The target is a CesT family type III secretion system chaperone from an unclassified Bordetella.

Target sequence: MLTNVDPRAVLRKFGQGIGLTDLALDAEGHCYLSFDEMVVEIRLHEEAGRFTASSQIATLPPKAGELLLTRYHALNYLGLVMGSGAIGADPSTLAVHYLQHIPLRGLDETIFSKAMTMMVNRVEKLTHWLATEPPEAAVSSENERMNAFMLSLHA

Starting minibinder sequence: MIVPLEILGSPVPVELSPAARVPGAFGRSRRVYALPPVGMPPSLSPEERARIRRELPLIFAEAQRRISPDDDDPEDLARALREVAARRAR

Backbone model:
């Protein structure tokens, strides 16, 4: 183990702090939380020294056009530049996810809780924006919209 | 509470915990549930179990969209879960 952190105890203490007694990983190292209709999957990658939190933010249409796919690539690029998590699509379900890593090094329930709050708020904003702001064919206008939104998401 | 759901043709008992609340955007709290580990019939193949594990979060999300954000009554969520599971099975 690369750290002295007990990730299962961190998860349990996080749950106790929000009123979920006995919050635990399942046999595969996964935990699912719903915040209203938003589902966050937490996975422990102990050898990699991190948790991963992921949540669906959109669904690709069966024949997603070049414009929409370019938007997702650009949003992921801007997220990486601004220090957020990653955006990716599951090809079997067409679900688009936002993912954040939560390093185990120095982790406690306070840091975990702040990371989860940030995750949930970003997923909520991403989901809403993607549903209400269709991509624009004019590249300069689309880039302006994406930059403004991503700057706000990371403010 | 245990809610027997039919998911992808299989009876799946889902243990529903009491709702918790955390601060949310715009001054409104978010209702939080931990999705339980799913007890599955031992006759199911690994592929069938994997499909059910992927289906449960989708059922939960849809069910919560069907009840009031302020409704913490576990019976209302249980009813919504059963309705959504049945619809997705069609």
């Amino acid at each position: 183990m690369l750290t002295n952190v007990d990730p299962r105890a961190v998860l349990r203490k996080f749950g106790q702090g929000i009123g979920l007694t006995d919050l635990a990983l399942d046999a595969e190292g996964h935990c699912y939380l719903s915040f209203d209709e938003m589902v966050v999957e937490i996975r422990l990658h102990e050898e990699a020294g991190r948790f991963t939190a992921s949540s669906q933010i959109a669904t690709l249409p069966p024949k997603a056009g070049e414009l929409l796919l370019t938007r997702y690539h650009a949003l992921n690029y801007l997220g990486l530049v601004m220090g957020s998590g990653a955006i990716g699509a599951d090809p079997s379900t067409l679900a688009v996810h936002y993912l954040q890593h939560i390093p185990l090094r120095g982790l406690d329930e306070t840091i975990f809780s702040k990371a989860m709050t940030m995750m949930v708020n970003r997923v909520e904003k991403l989901t809403h924006w993607l549903a209400t702001e269709p991509p624009e064919a004019a590249v300069s206008s689309e880039n302006e919209r994406m930059n403004a939104f991503m700057l706000s998401l990371h403010a | 509470m245990i809610v027997p759901l039919e998911i992808l043709g299989s009876p799946v008992p889902v243990e529903l915990s009491p709702a918790a609340r955390v601060p949310g955007a715009f001054g409104r709290s978010r209702r939080v549930y931990a999705l339980p580990p799913v007890g599955m019939p031992p006759s199911l193949s690994p592929e069938e179990r994997a499909r059910i594990r992927r289906e449960l979060p989708l059922i939960f999300a849809e069910a919560q969209r069907r009840i009031s954000p302020d409704d913490d009554d576990p019976e209302d969520l249980a009813r919504a879960l059963r309705e959504v599971a049945a619809r997705r099975a069609r």

All structures and binding changes here are computed by a model, not measured.

## V32→T

What happens when the binder's V32, on strand 4, becomes threonine?

Prediction: The modelled interface deteriorates sharply. V32 rests against target F35, and with threonine there the binder cannot be placed reliably. The two side chains are similar in shape, so the likely problem is a polar hydroxyl in a hydrophobic contact. The starting design remains the running best.

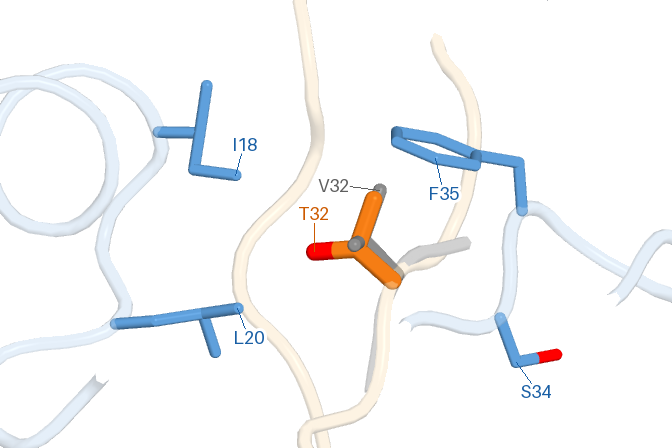
V32→T near target I18, L20, S34 and F35, with the old side chain in gray, the new one in orange and target residues in blue. Only one of the repeated predictions is pictured each time, with dashes for its possible hydrogen bonds; only those that persist from model to model count as bonds in the text.

## R28→Y

How does R28→Y, on the same strand, affect binding?

Prediction: It is predicted to diminish binding greatly. Tyrosine lacks the positive charge for R28's salt bridge to target D36, which may be why no dependable complex emerges. The substitution is dropped.

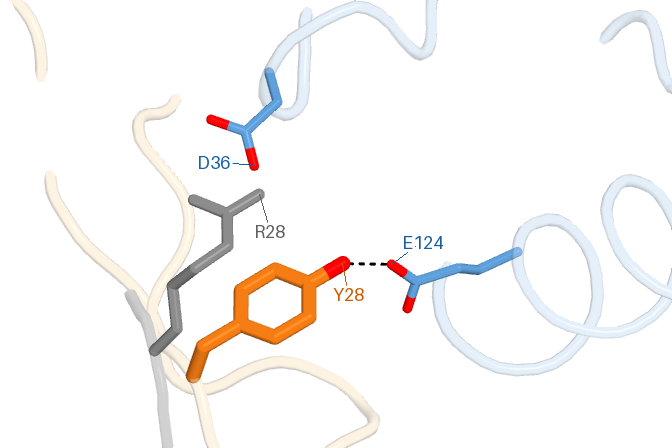
R28→Y beside target D36 and E124.

## A25→Y

What does a larger side chain on strand 3, A25→Y, do?

Prediction: Predicted binding is much weaker, so alanine stays. A25 only grazes target E124, yet replacing it leaves the binder's position uncertain. There may be too little room for an aromatic ring.

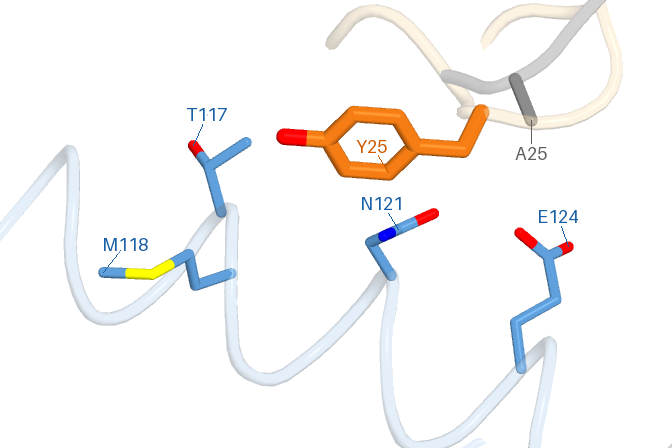
A25→Y with target T117, M118, N121 and E124.

## V32→L and L35→V

What if strand 4 trades two hydrophobic residues, with V32→L and L35→V?

Prediction: The modelled interface deteriorates badly, and neither is kept. Originally V32 meets target F35, while L35 lies against target Y32 and hydrogen bonds with it backbone to backbone. The variant has no trustworthy bound arrangement. Side-chain shape seems to matter, though either substitution could be responsible.

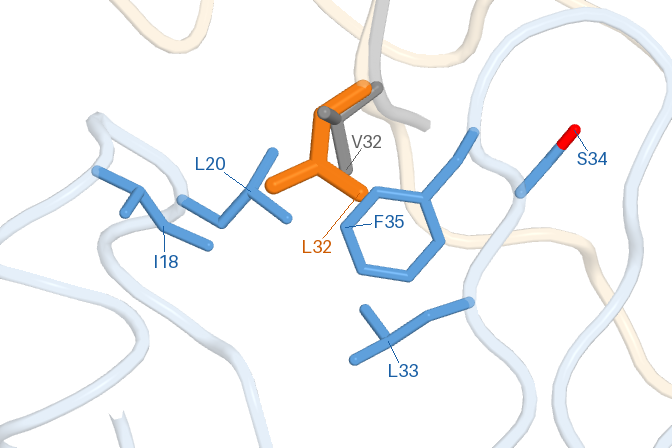
V32→L among target I18, L20, L33, S34 and F35.

## R30→N

How does the binder fare with R30→N on strand 4?

Prediction: Computed binding is far weaker, and R30 stays. The arginine lies along target F35, D36 and V120, hydrogen bonds to target N121 and forms a salt bridge with target E124. Short, neutral asparagine probably cannot cover that span, and the model finds no convincing fit.

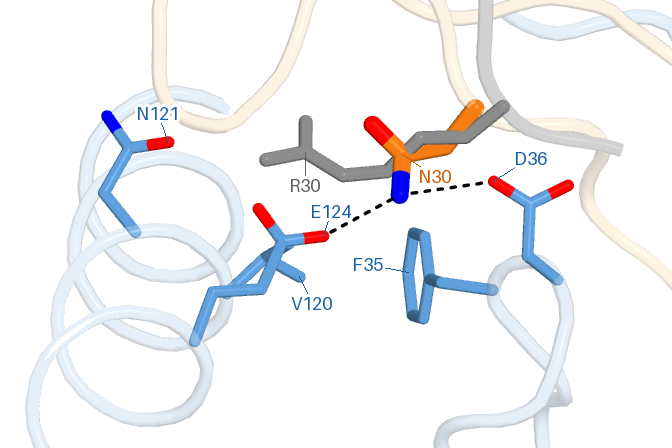
R30→N with target F35, D36, V120, N121 and E124.

## R30→K and R31→K

What comes of R30→K and R31→K, which preserve strand 4's charge?

Prediction: The pair is predicted to diminish binding severely and is discarded. R30 reaches target F35 and E124 with its side chain, whereas R31 holds target D36 through its backbone. With lysines, the binder's placement becomes unreliable. That makes position 30 the likelier cause, since lysine lacks arginine's broad hydrogen-bonding tip.

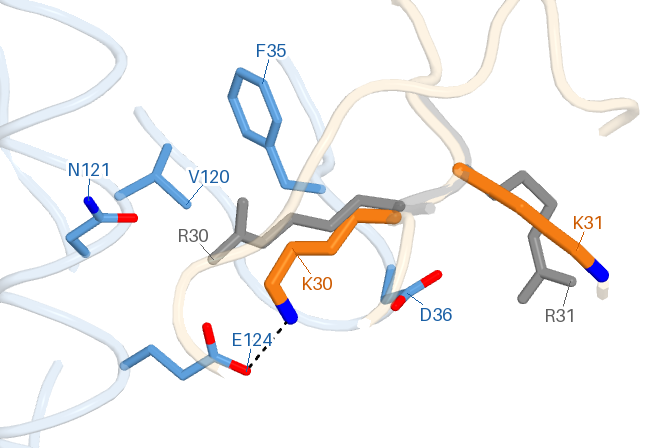
R30→K and R31→K near target F35, D36, V120, N121 and E124.

## L35→M and A61→P

What follows from L35→M on strand 4 together with A61→P in helix 1?

Prediction: Predicted binding is much weaker, leaving the starting design as the running best. L35 pairs with target Y32, and A61 skims target E37 and V39; the variant yields no credible complex. Proline may distort the helix, but its effect cannot be separated from methionine's.

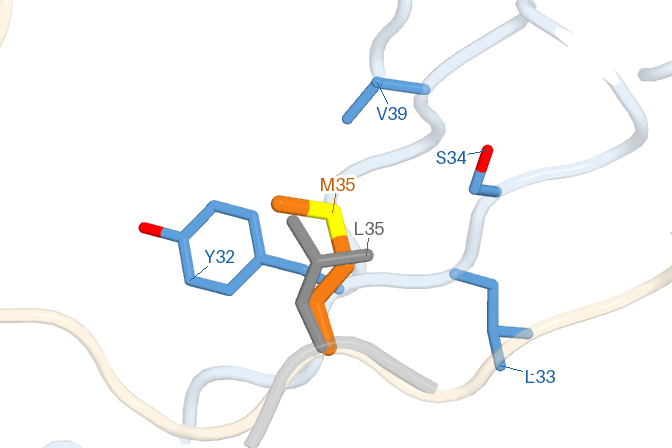
L35→M alongside target Y32, L33, S34 and V39.

## Q64→L

What happens with Q64→L in helix 1?

Prediction: The modelled interface improves greatly, and this variant becomes the running best. Q64 hydrogen bonds to target S34 and the backbone of target D36, while leucine instead leans on target E37. Elsewhere, binder R30 gains a salt bridge to target D36, binder Y33 adds a backbone hydrogen bond to target S34, and binder P37 meets target Y32. Some contacts go, including R30's bond to target N121. Leucine costs less to remove from water than glutamine, and may let the neighbouring strand settle more favorably.

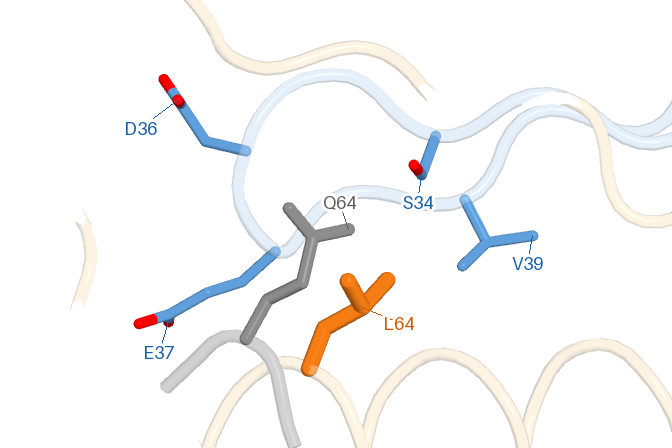
Q64→L with target S34, D36, E37 and V39.

## L64→N

How does L64→N, a short polar residue at the same position, compare?

Prediction: Expected binding is far weaker, so leucine stays. Asparagine gives up the contact with target E37 and only brushes target D36. The binder shifts, gaining contacts with target F35 and E124 but losing ones with target L20, Y32 and S34. Both amides do much worse than leucine, suggesting a preference for nonpolar packing here.

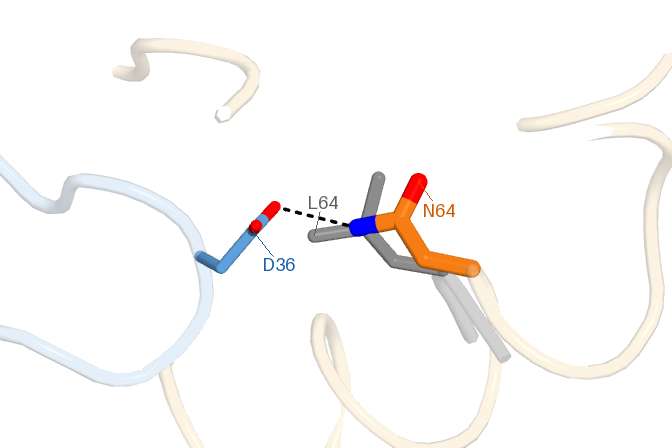
L64→N near target D36, with the old binder overlaid on the new pose.

## R53→E and E55→D

What is the effect of R53→E and E55→D in helix 1?

Prediction: The modelled interface deteriorates steeply, and both are rejected. R53 forms salt bridges with target D26 and E28, rests on target H30 and hydrogen bonds to target Y32. Glutamate instead puts a negative charge beside target E28, while D55 loses a faint contact with target T93. Binder R54 also lets go of target D90 and S92. Repulsion may contribute, but this pair does not isolate it.

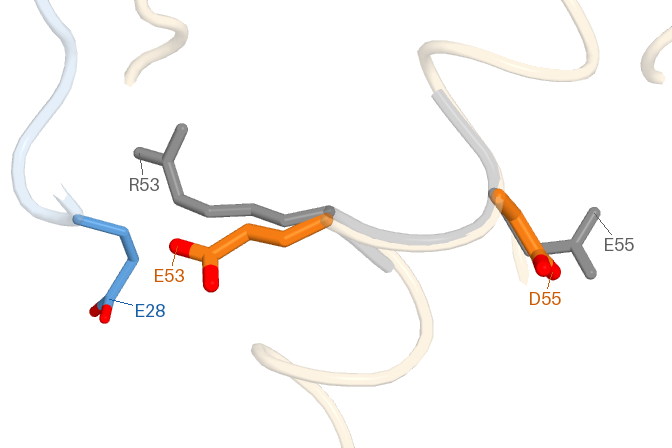
R53→E and E55→D with target E28, the old binder superimposed on the new pose.

## R31→K and P37→V

What do R31→K and P37→V do on strand 4?

Prediction: Predicted binding is essentially unchanged, and the running best stands. Lysine keeps the backbone hydrogen bonds to target D36, and valine takes over proline's contact with target Y32. Backbone bonds need no particular side chain, which adds to the suspicion that R30→K drove the earlier lysine result, albeit in a different background.

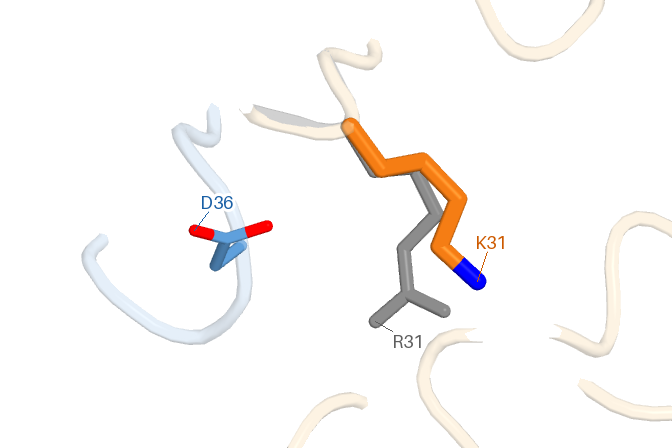
R31→K next to target D36.

## P36→S and D73→N

How does the design respond to P36→S on strand 4 and D73→N in a loop?

Prediction: The pair is predicted to boost binding, and both join the running best. Neither original residue touches the target consistently; afterwards S36 just reaches target A24, and N73 still has no lasting contact. Binder A20 regains target L20, binder F60 meets target S34, and binder P57 trades target V39 for Y32. Removing proline might relax the strand, but the direct contacts do not explain the gain, and neither substitution can claim it alone.

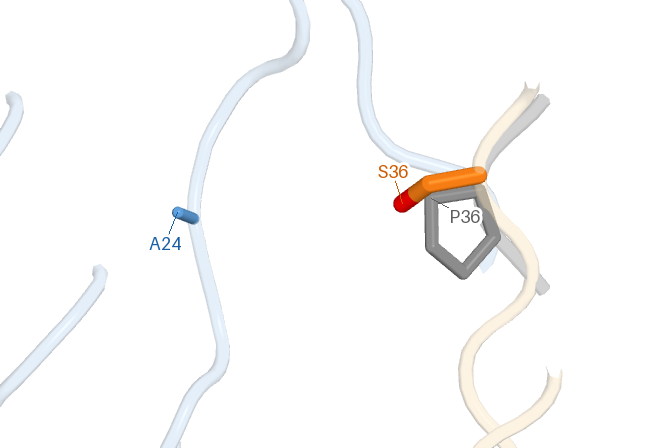
P36→S beside target A24.

## R21→Y

What changes with R21→Y on strand 3?

Prediction: Modelled binding holds steady, and the substitution is not adopted. Arginine and tyrosine each make only glancing contact with target I18, so this side chain probably matters little. Binder V22 picks up target F35 without evident benefit.

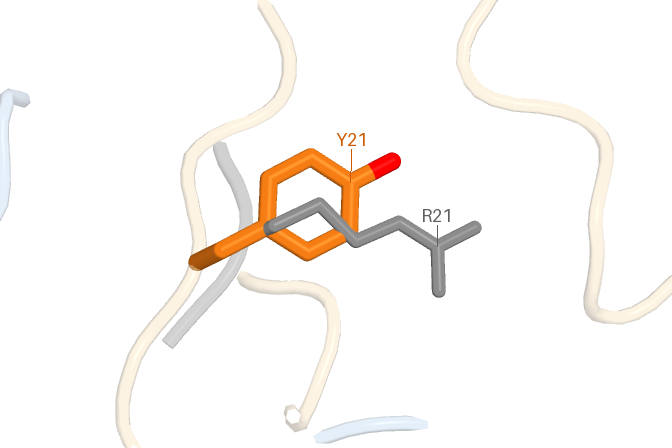
R21→Y, with no target residue near enough to draw.

## R54→I and L64→R

What if helix 1 carries both R54→I and L64→R?

Prediction: Predicted binding is weaker, and neither is carried forward. Isoleucine loses R54's salt bridge to target D90 and hydrogen bond to target S92. R64 keeps leucine's contacts with target S34 and E37, adding hydrogen bonds and a salt bridge to target D36. Meanwhile binder V32 leaves target L20, and binder Y33 loses a bond to target S34. The cost could come from removing R54, making position 64 polar again, or both.

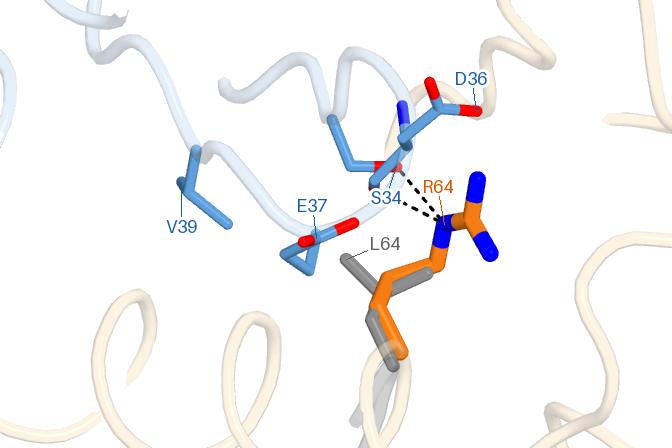
L64→R among target S34, D36, E37 and V39.

## R31→Y and L64→I

How do R31→Y on strand 4 and L64→I in helix 1 fare?

Prediction: The modelled interface deteriorates, so the running best is retained. Y31 preserves the backbone bonds to target D36. Isoleucine still touches target E37 but misses target S34, and binder R30 loses its salt bridge to target D36. A new bridge from binder R49 to target E28 apparently does not compensate. Either isoleucine's branching or tyrosine's bulk could be at fault.

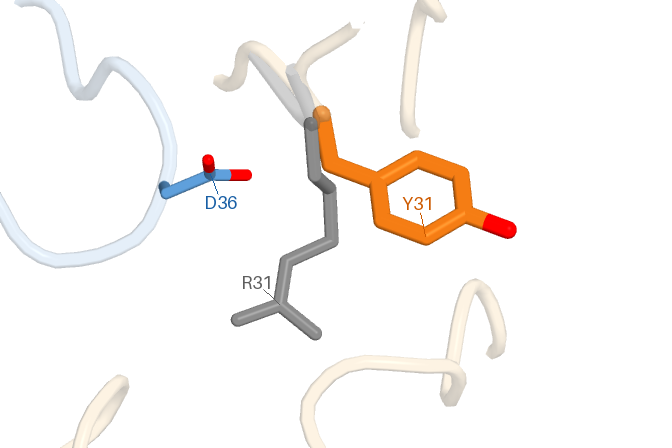
R31→Y beside target D36.

## Y33→M and P57→Y

What results from Y33→M on strand 4 plus P57→Y in helix 1?

Prediction: Computed binding stays about level, and the pair is set aside. M33 maintains the backbone bonds to target S34. Where P57 touches target Y32 and E41, tyrosine also reaches target V39, S55, Q56 and H97 and adds hydrogen bonds, while binder A20 loses target L20. The cost of burying polar groups, or of losing Y33's ring, may offset the wider contact.

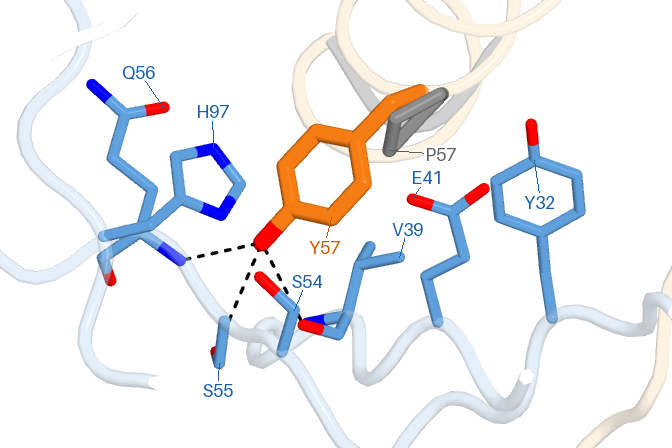
P57→Y with target Y32, V39, E41, S54, S55, Q56 and H97.

## R53→E and R65→H

What happens when R53→E is paired with R65→H in helix 1?

Prediction: There is little change in predicted binding, and the running best stays. E53 again gives up arginine's salt bridges and sits near the like charge of target E28, while H65 keeps the contact with target E37. New contacts may compensate: binder R31 forms a salt bridge with target E37, and binder R49 meets target E28. The earlier drop with R53→E therefore seems to depend on its partner substitution or background.

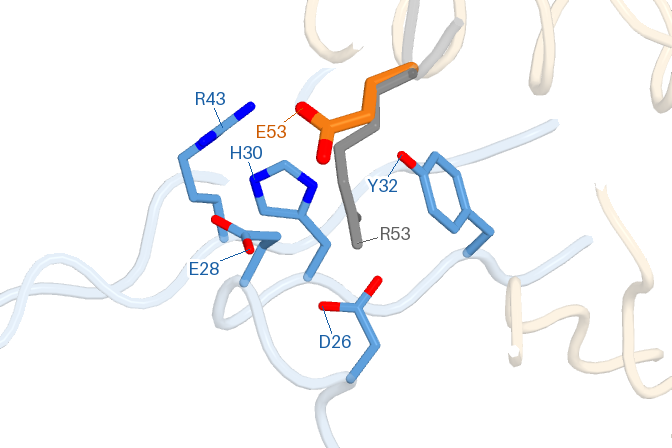
R53→E near target D26, E28, H30, Y32 and R43.

## F60→Y

What does adding a hydroxyl in helix 1, through F60→Y, do?

Prediction: Modelled binding is about the same, so phenylalanine is kept. F60 lies against target Y32, L33, S34 and V39, of which tyrosine retains Y32 and V39. Binder V32 and P57 lose some packing, while binder R49 gains a salt bridge to target E28. Either aromatic ring appears acceptable.

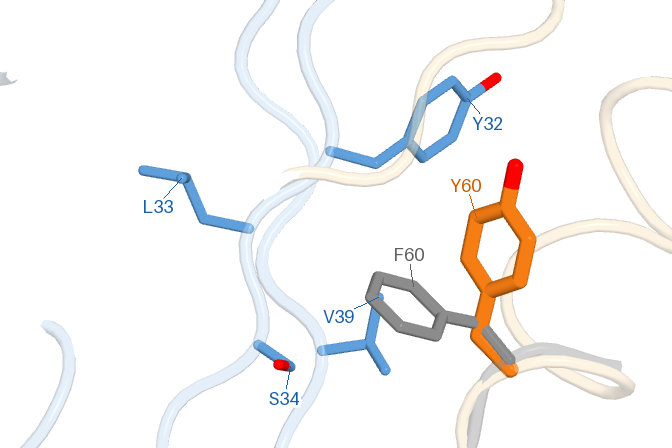
F60→Y against target Y32, L33, S34 and V39.

## What this target wants

The best design overall carries P36→S, Q64→L and D73→N. Its predicted binding is far stronger than the starting design's, and its interface is modelled with confidence.

Final sequence: MIVPLEILGSPVPVELSPAARVPGAFGRSRRVYALSPVGMPPSLSPEERARIRRELPLIFAEALRRISPDDDNPEDLARALREVAARRAR

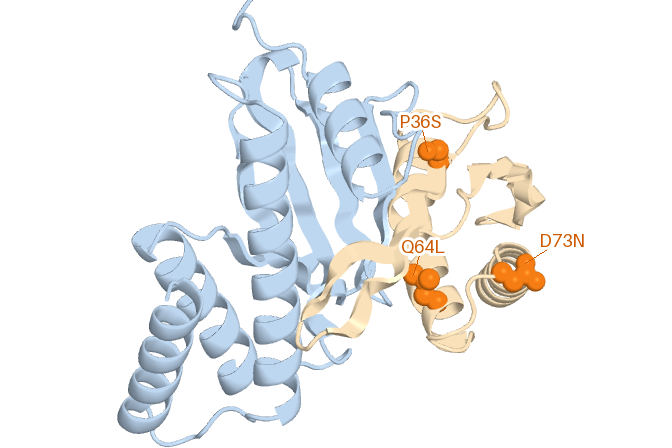
The whole final complex, with the target in pale blue, the binder in pale orange and side chains that differ from the start as orange spheres.

The predictions favor a binder strand that pairs with the target's backbone, with binder R31, Y33 and L35 bonding to target D36, S34 and Y32 respectively. Those bonds survive side-chain changes at positions 31 and 33. Their neighbours look more demanding: arginine at 30 to reach target D36 and E124, and a compact hydrophobic valine at 32 against target L20 and F35.

On the binder's helix, the clearest preference is leucine at 64, against target S34 and E37. An aromatic residue at 60 covers target Y32 and V39. Arginine at 54, facing target D90, seems worth keeping, though it is never changed alone. Binder R53 can be replaced in at least one setting despite its salt bridges, and the extra contacts of Y57 bring no net predicted gain alongside Y33→M.

In the binder, the predictions argue against amides at 64, threonine at 32, asparagine at 30 and tyrosine at 25 or 28, although all but the first are tested only in the starting design. Replacing L35 or putting proline at 61 also looks risky, on evidence from paired substitutions alone. For the same reason, S36 and N73 are best kept together.